# Substitutions in a nanobody against a 4-fold beta flower protein

A phenylalanine stood out among the hydrophobic strand residues at one site on the 4-fold beta flower protein from Pseudomonadota, the target of this nanobody. Every binding outcome here is a prediction drawn from a modeled interface, with neither structures nor affinities measured.

Target sequence (possibly one domain of the protein): MRAAFLMIALVTTFAPAYAAQEISLFSSSGEAVAYVAVDDDLTIYLWEGKPVAYLVPINDTEFNVFSFEGTHLGWFVSGLLRDHEGNAACAVKGAISMTNLEGLKGLKELKPLKGLKELTPLRPLFSSTWSQVPCEGLLQQ

Starting nanobody: DVQLQASGGGSVQAGGSLRLSCVASQNLGGFYALGWYRQVPGSQRERVALIWAGLEEYAGSVEGRFTISRDNAKNSIYLQMNNLKPEDSAVYYCRADSRRSYWGQGTQVTVSS

Computed backbone of the complex, before any changes:
């Protein structure tokens, strides 16, 4: 007995495992070194999967960047993660002229609990000049 | 609680154009990211276009051909698809992210040679 249930594909399809919303962060050399997991509380992971920081919205386009210890690391504005001097340490793909092929991401480690956030410093004038601190170095301060 | 309604799919010959629309049940200003994904049967969804932090990103395969946009007054997100190719055939989904992620229902795009 063949019940040919031709399951008419419903207007909706369920994706196997929901697609992650992750945004790559590149160093000045064009290497993908970290990413923002938008759908995981705006967590910043190093490419190998270590959670190091997270974003706190200021508005729809600007964010404060904190370590899990609560240290203010800088600002994410105009596609650039900027240090306390206003210089770029990390860039999203559209904010850098050349990017290398992205490798496979490492397995995410468990996030620590968030510490108490320090008061946000005064914002400097922002520039597109590269920071003396590399992206992965800033994120791990 | 948040509803996204995608529409505008259809069939078109290669080289043609389509415009997808996605209407949100709330103001778009509450979302960190707005985007379009597509899925071919048997594959994972791939991101096609993104508005994030006031910036646009595109998959390399569609850059220069597709344009994402928003109309805050209409709570709507659009995908203008030009110079369509058969490899663009897929189910297209809009997505919005805040503390949670929200998906629209898919709309089929079919591009024939």
């Amino acid at each position: 007995m063949r019940a040919a249930f031709l399951m008419i594909a419903l207007v909706t399809t369920f994706a196997p495992a929901y697609a992650a919303q992750e945004i790559s962060l590149f160093s000045s050399s064009g290497e993908a070194v970290a990413y923002v997991a938008v759908d995981d509380d705006l967590t910043i992971y190093l490419w190998e999967g270590k959670p190091v920081a997270y974003l706190v919205p200021i508005n729809d386009t600007e964010f404060n960047v904190f370590s899990f210890e609560g240290t203010h690391l800088g600002w994410f504005v105009s596609g650039l993660l900027r240090d306390h001097e206003g210089n770029a340490a990390c860039a999203v793909k559209g904010a850098i002229s050349m990017t290398n092929l992205e490798g496979l991401k490492g397995l995410k480690e468990l996030k620590p609990l968030k510490g108490l956030k320090e008061l946000t410093p005064l914002r400097p004038l922002f520039s597109s000049t590269w920071s003396q601190v590399p992206c992965e170095g800033l994120l791990q301060q | 609680d948040v509803q996204l309604q995608a529409s505008g799919g259809g069939s078109v010959q290669a080289g043609g154009s389509l415009r997808l629309s996605c209407v949100a049940s709330q103001n778009l200003g509450g979302f960190y990211a707005l985007g379009w994904y597509r899925q071919v049967p048997g594959s994972q969804r791939e991101r096609v276009a993104l508005i994030w932090a006031g910036l646009e990103e595109y998959a390399g395969s569609v850059e220069g051909r597709f344009t994402i946009s928003r109309d805050n007054a209409k709570n709507s997100i659009y995908l203008q698809m030009n110079n369509l190719k058969p490899e663009d055939s897929a189910v297209y989904y809009c997505r919005a992210d805040s503390r949670r992620s929200y998906w629209g229902q898919g709309t089929q795009v079919t591009v024939s040679s």

Numbering runs sequentially along each chain and follows no antibody scheme. That phenylalanine was target F76, which the binder's W52 and A53 contacted from CDR2. Binder Y32 in CDR1 lay against target L42 and P57, while R95 and D97 in CDR3 met a more polar patch around target Q21 and D39. Each variant was built on the running best and compared with it.

## R95K + D97K + S98H

With R95K + D97K + S98H in CDR3, predicted affinity fell sharply. Binder R95 had formed a salt bridge with target D39, hydrogen-bonded to the A19 backbone and rested against Q21. Lysine kept only the salt bridge. Binder K97 still touched target V38 but lost the aspartate's hydrogen bond to Q21, and H98 made no lasting contact. Framework R47 also lost its hydrogen bonds to the target. Positive charge apparently could not replace this polar network, and the start remained the running best.

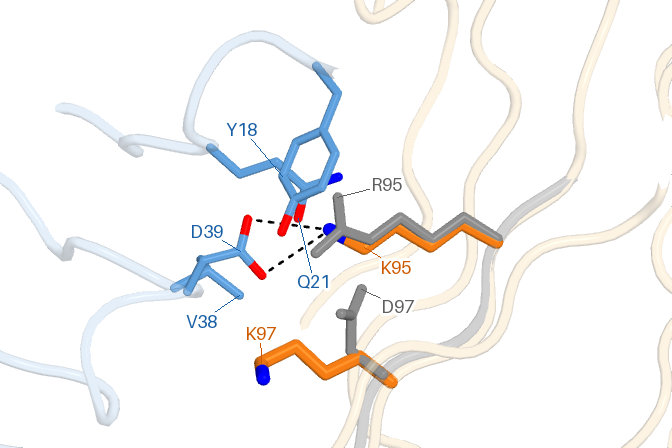
R95K and D97K near target Y18, Q21, V38 and D39, with the old binder laid onto the new pose, old side chains gray, new ones orange and target residues blue. Here and below, any dashes link polar atoms that lie close in one sampled model; the description keeps to bonds found in a majority of the models.

## W52G + L55I

Per the model, binding after W52G + L55I dropped far below the running best. The variant could not be placed reliably on the target. Binder W52 had covered target I23, V36, V38, L55 and F76, whereas the binder's own L55 had only grazed the target. Stripping a large ring from a hydrophobic surface was the likelier cause, although the substitutions were not separated. Both were dropped.

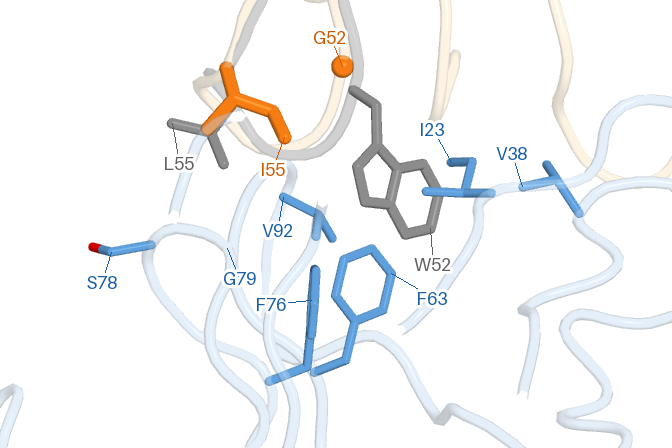
W52G and L55I laid onto the earlier design's pose, near target I23, V38, F63, F76, S78, G79 and V92.

## L55V

L55V, in CDR2, pushed predicted binding upward. Leucine had brushed target S78, G79 and V92, but valine settled against S78, V92 and G94, and the backbone of binder Y58 gained a hydrogen bond to target K93. A side chain that branches close to its backbone probably suited this shallow surface of small residues. The variant became the running best.

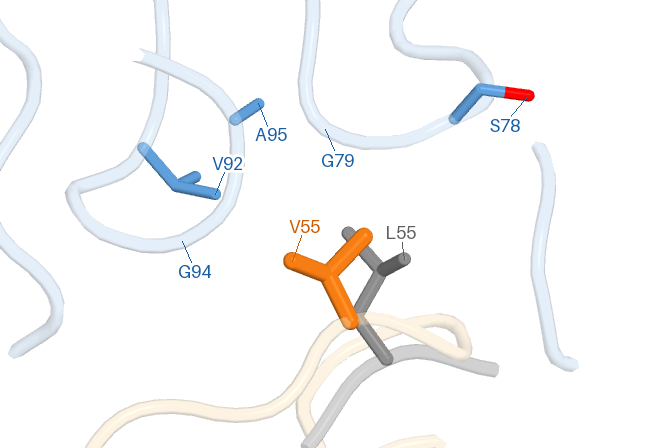
L55V beside target S78, G79, V92, G94 and A95.

## R95P

When R95P was put into the binder, modeled affinity fell steeply. Proline, which has neither charge nor a hydrogen-bond donor, gave up the links to target D39 and the A19 backbone and only skimmed Q21. Binder D97 also lost its hydrogen bond to Q21. New contacts from binder G30 and W52 did not compensate. This single substitution suggested that arginine mattered here, though proline may also have strained the backbone. R95 stayed.

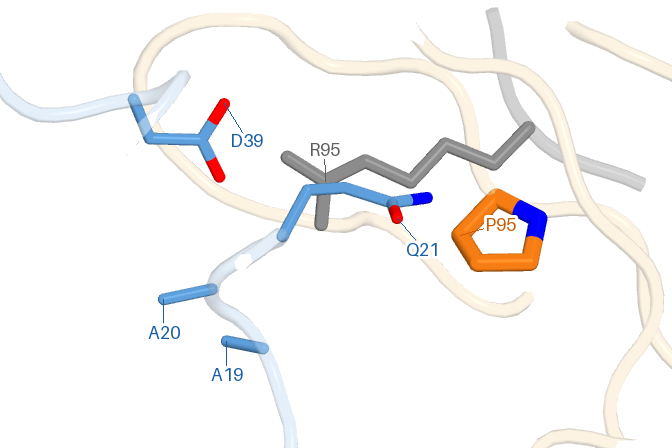
R95P near target A19, A20, Q21 and D39.

## Y32L

Modeled next was Y32L, which appeared to impair binding severely. In the running best, this CDR1 tyrosine spanned target L42, P57, D60 and F63. Leucine reached only L42, and binder A53 lost contact with target T61. Hydrophobicity alone seemed insufficient where a flat ring had bridged several residues, so Y32 was retained.

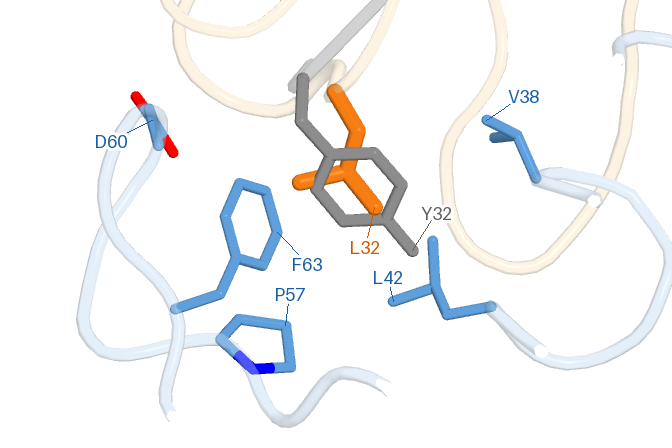
Y32L among target V38, L42, P57, D60 and F63.

## L50R + V55D

With L50R + V55D, expected affinity decreased greatly, and the model found no dependable arrangement for the complex. Binder L50 had leaned on target I23, and V55 on S78, V92 and G94. Both substitutions brought charge to largely nonpolar contacts, where shedding water is costly. Either could have been responsible, and neither was kept.

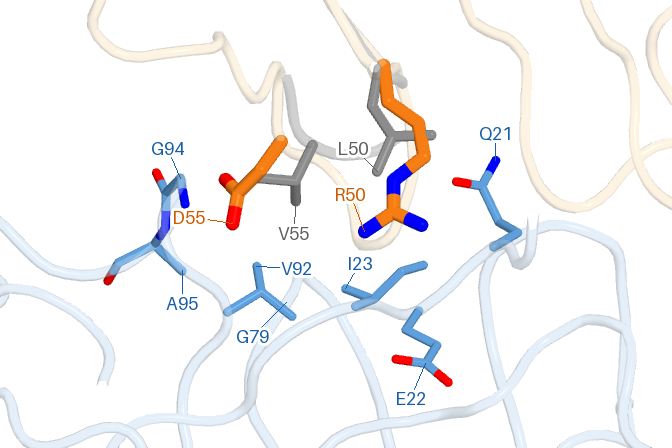
V55D and L50R laid onto the earlier design's pose, near target Q21, E22, I23, G79, V92, G94 and A95.

## Y58F

Per the model, Y58F left binding about level with the running best. This CDR2 residue hydrogen-bonded to target K93 through its backbone, which phenylalanine did too. The tyrosine hydroxyl therefore seemed dispensable, but removing it brought no clear gain, and Y58 stayed.

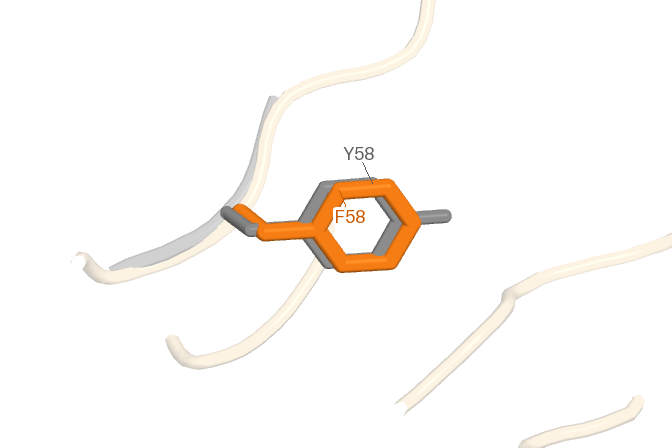
Y58F, with no target residue close enough to be drawn.

## A33L

A33L sent predicted binding far downward. The CDR1 alanine had made only glancing contact with target Q21, and with leucine there the binder had no trustworthy placement. The larger side chain may have lacked room among its neighbors in this particular design. The running best was unchanged.

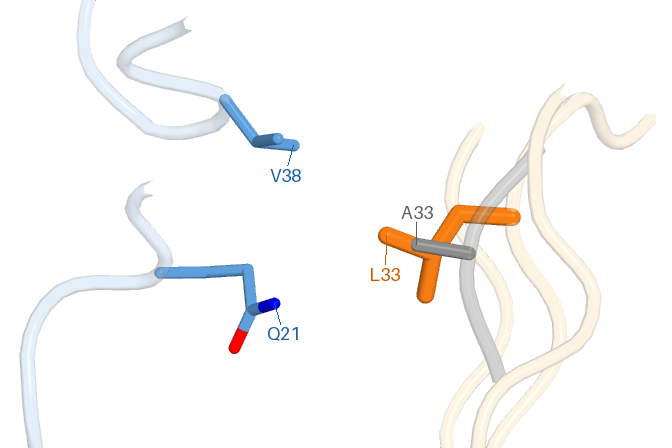
A33L near target Q21 and V38.

## G29T + E56P

When G29T + E56P went into the binder, computed affinity rose. Binder position 29 lightly touched target D60 before and after, as position 56 did target G94. Elsewhere, the backbone of binder G30 gained a hydrogen bond to D60, while L50 lost target I23. Replacing a glycine and adding a proline can both stiffen loops, but the contacts did little to explain the gain or assign it. Both substitutions were carried forward.

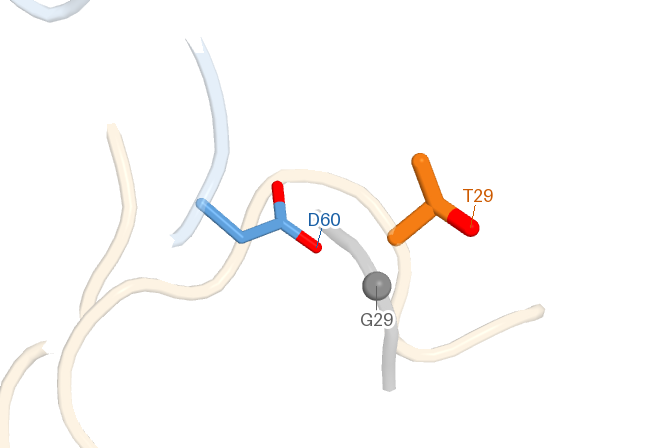
G29T beside target D60.

## A33L + W52F + A53G

The model indicated that A33L + W52F + A53G enhanced binding. Binder F52 kept the tryptophan's contacts with target I23, L42, L55, F63 and F76 but released V36 and V38, and binder L33 now lay against V38. Binder G53 only brushed target D60, T61 and F63, where alanine had pressed on T61. Framework R70 gained a salt bridge to D60 and binder L50 met target Q21, although binder R47 and Y58 lost their hydrogen bonds to the target.

A33L alone had been predicted to be very harmful, so the smaller ring at 52 plausibly made room for it. A substitution's value can depend on its neighbors. All three entered the running best together.

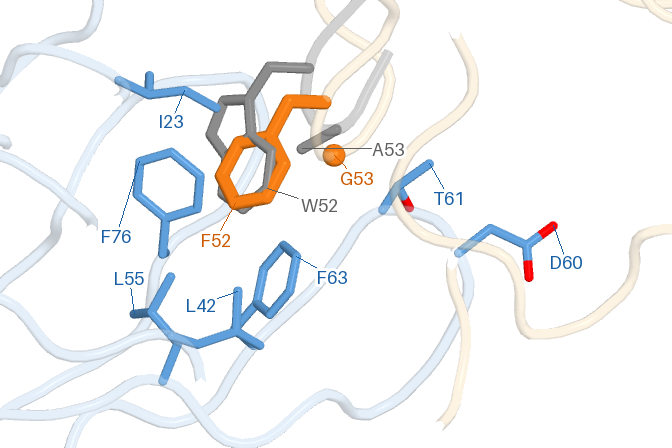
W52F and A53G among target I23, L42, L55, D60, T61, F63 and F76.

## F31T + R95F + D97S

With F31T + R95F + D97S, predicted affinity decreased. Binder position 31 still just reached target D60. By now, binder D97 sat close to the like-charged target D39, and serine removed that repulsion. However, F95 traded the salt bridge to D39 for contact with Q21, and binder F52 lost target L42. The missing salt bridge may have outweighed the relief, and the variant was set aside.

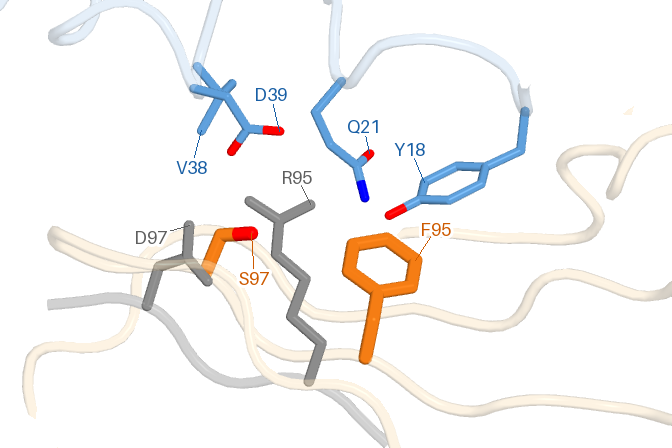
R95F and D97S near target Y18, Q21, V38 and D39.

## Y32W + F52I

Per the model, binding after Y32W + F52I moved far downward. Binder W32 touched the same target residues as tyrosine. Binder I52, however, merely grazed target V38 and F63, abandoning the broad hydrophobic contact of phenylalanine, and binder L33 lost V38. This pointed to a need for an aromatic ring at 52, without clearing tryptophan at 32. Neither was adopted.

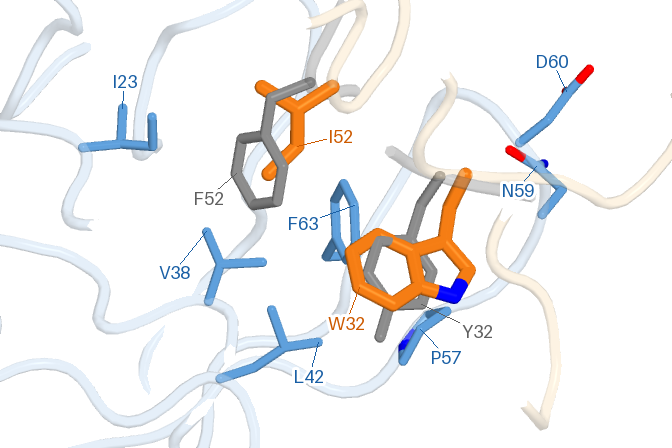
Y32W and F52I among target I23, V38, L42, P57, N59, D60 and F63.

## F31A + Y32W + G54I

F31A + Y32W + G54I drove predicted binding steeply down. Binder positions 31 and 32 kept their target partners, and I54 lodged against target T61 and S78, where glycine had skimmed D60 and T61. Meanwhile, binder V55 lost S78, and the hydrogen bonds from binder G30 to D60 and from Y37 to Q21 disappeared. Added bulk at 32 or 54 may have shifted the loops. The running best stood.

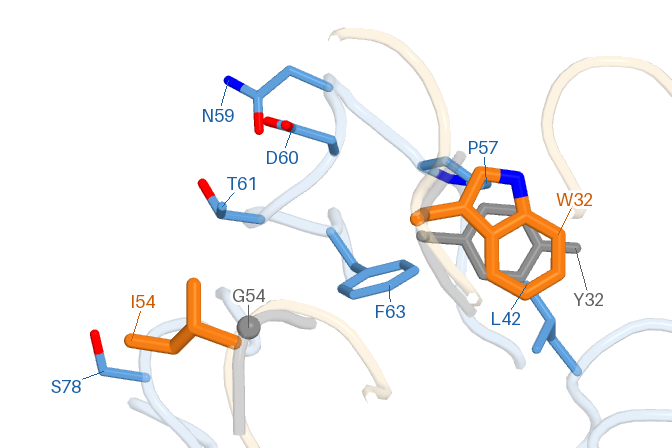
Y32W and G54I near target L42, P57, N59, D60, T61, F63 and S78.

## G30H + F31N + L50H

When G30H + F31N + L50H was introduced, modeled affinity fell heavily. Neither H30 nor N31 held a stable contact, so the backbone hydrogen bond to target D60 was gone. Binder H50 left target Q21 and only brushed I23, while binder Y37 lost its bond to Q21 and F52 lost target F63. Glycine may have allowed a CDR1 shape that histidine disfavored, but the damage was too widespread to assign. The variant was discarded.

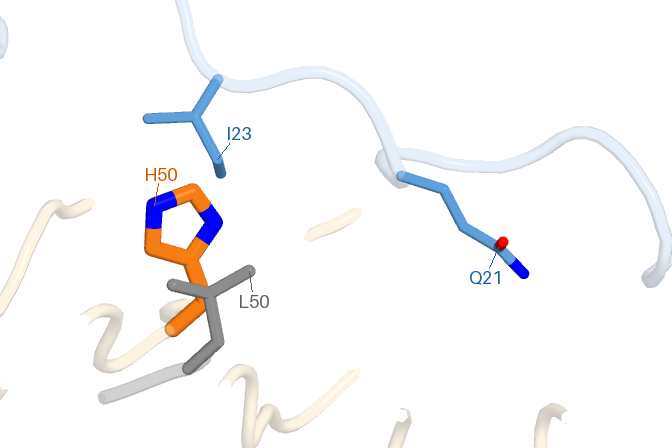
L50H near target Q21 and I23.

## L28A + V55I + D97S

In the model, L28A + V55I + D97S appeared to leave binding essentially unaffected. Binder I55, branched like valine, added target G79 and V92 to the contacts with S78 and G94. Binder S97 removed the charge near target D39 and made no persistent contact. Binder A28 lost a faint touch on target D60, and Y32 also slipped away from it. Small gains and losses may have canceled, and the running best was kept.

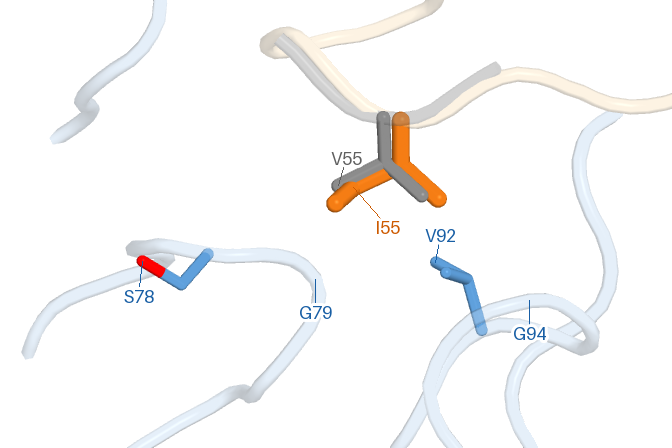
V55I beside target S78, G79, V92 and G94.

## G53E

With G53E, expected affinity decreased sharply. Glycine had made light contact with target D60, T61 and F63. Glutamate leaned on F63 and hydrogen-bonded to the G79 backbone, but binder G30 lost its bond to target D60, and Y32 lost P57 and D60. A long, charged side chain probably pried CDR1 away, costing more than its own contacts returned. G53 stayed.

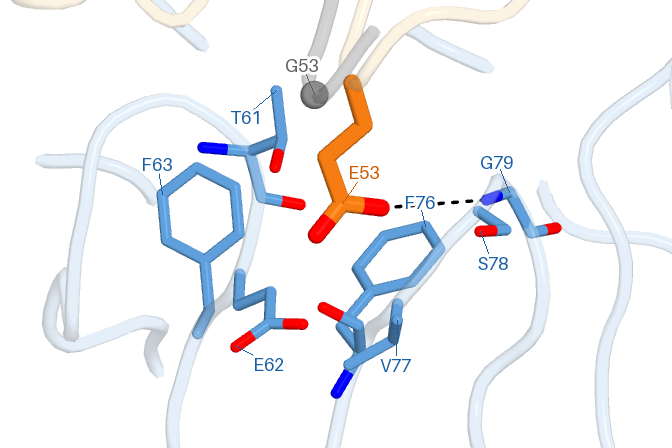
G53E among target T61, E62, F63, F76, V77, S78 and G79.

## What the predictions favor for this target

The overall best carried G29T + A33L + W52F + A53G + L55V + E56P. It was predicted to bind far better than the start, with a confidently modeled interface.

Final nanobody: DVQLQASGGGSVQAGGSLRLSCVASQNLTGFYLLGWYRQVPGSQRERVALIFGGVPEYAGSVEGRFTISRDNAKNSIYLQMNNLKPEDSAVYYCRADSRRSYWGQGTQVTVSS

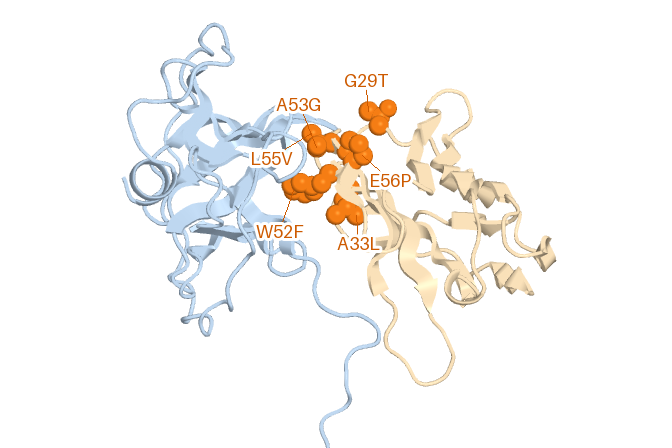
The whole final complex, with the target pale blue, the binder pale orange and side chains that differ from the start as orange spheres.

The predictions favored two aromatic anchors on the binder: tyrosine at 32 across target L42, P57, D60 and F63, and a ring at 52 over target I23, L42, L55, F63 and F76. Phenylalanine at 52 did well together with leucine at 33, against target V38, and glycine at 53. Binder position 55 suited a branched hydrophobic residue, valine or possibly isoleucine, against target S78 and G94.

Around that core, the model favored binder R95 paired with target D39, and designs that kept the G30 backbone bond to target D60. The final framework also contributed, with R70 at target D60, Y37 at Q21, R45 at A17 and Y18, and Q44 and W103 at Y18.

The predictions argued against nonaromatic residues at binder 32 or 52, replacing R95, a long charged residue at 53, and enlarging 33 while tryptophan occupied 52. Charge at 50 or 55, tryptophan at 32 and bulk at 30 or 54 also looked unfavorable, though these were seen only in combinations.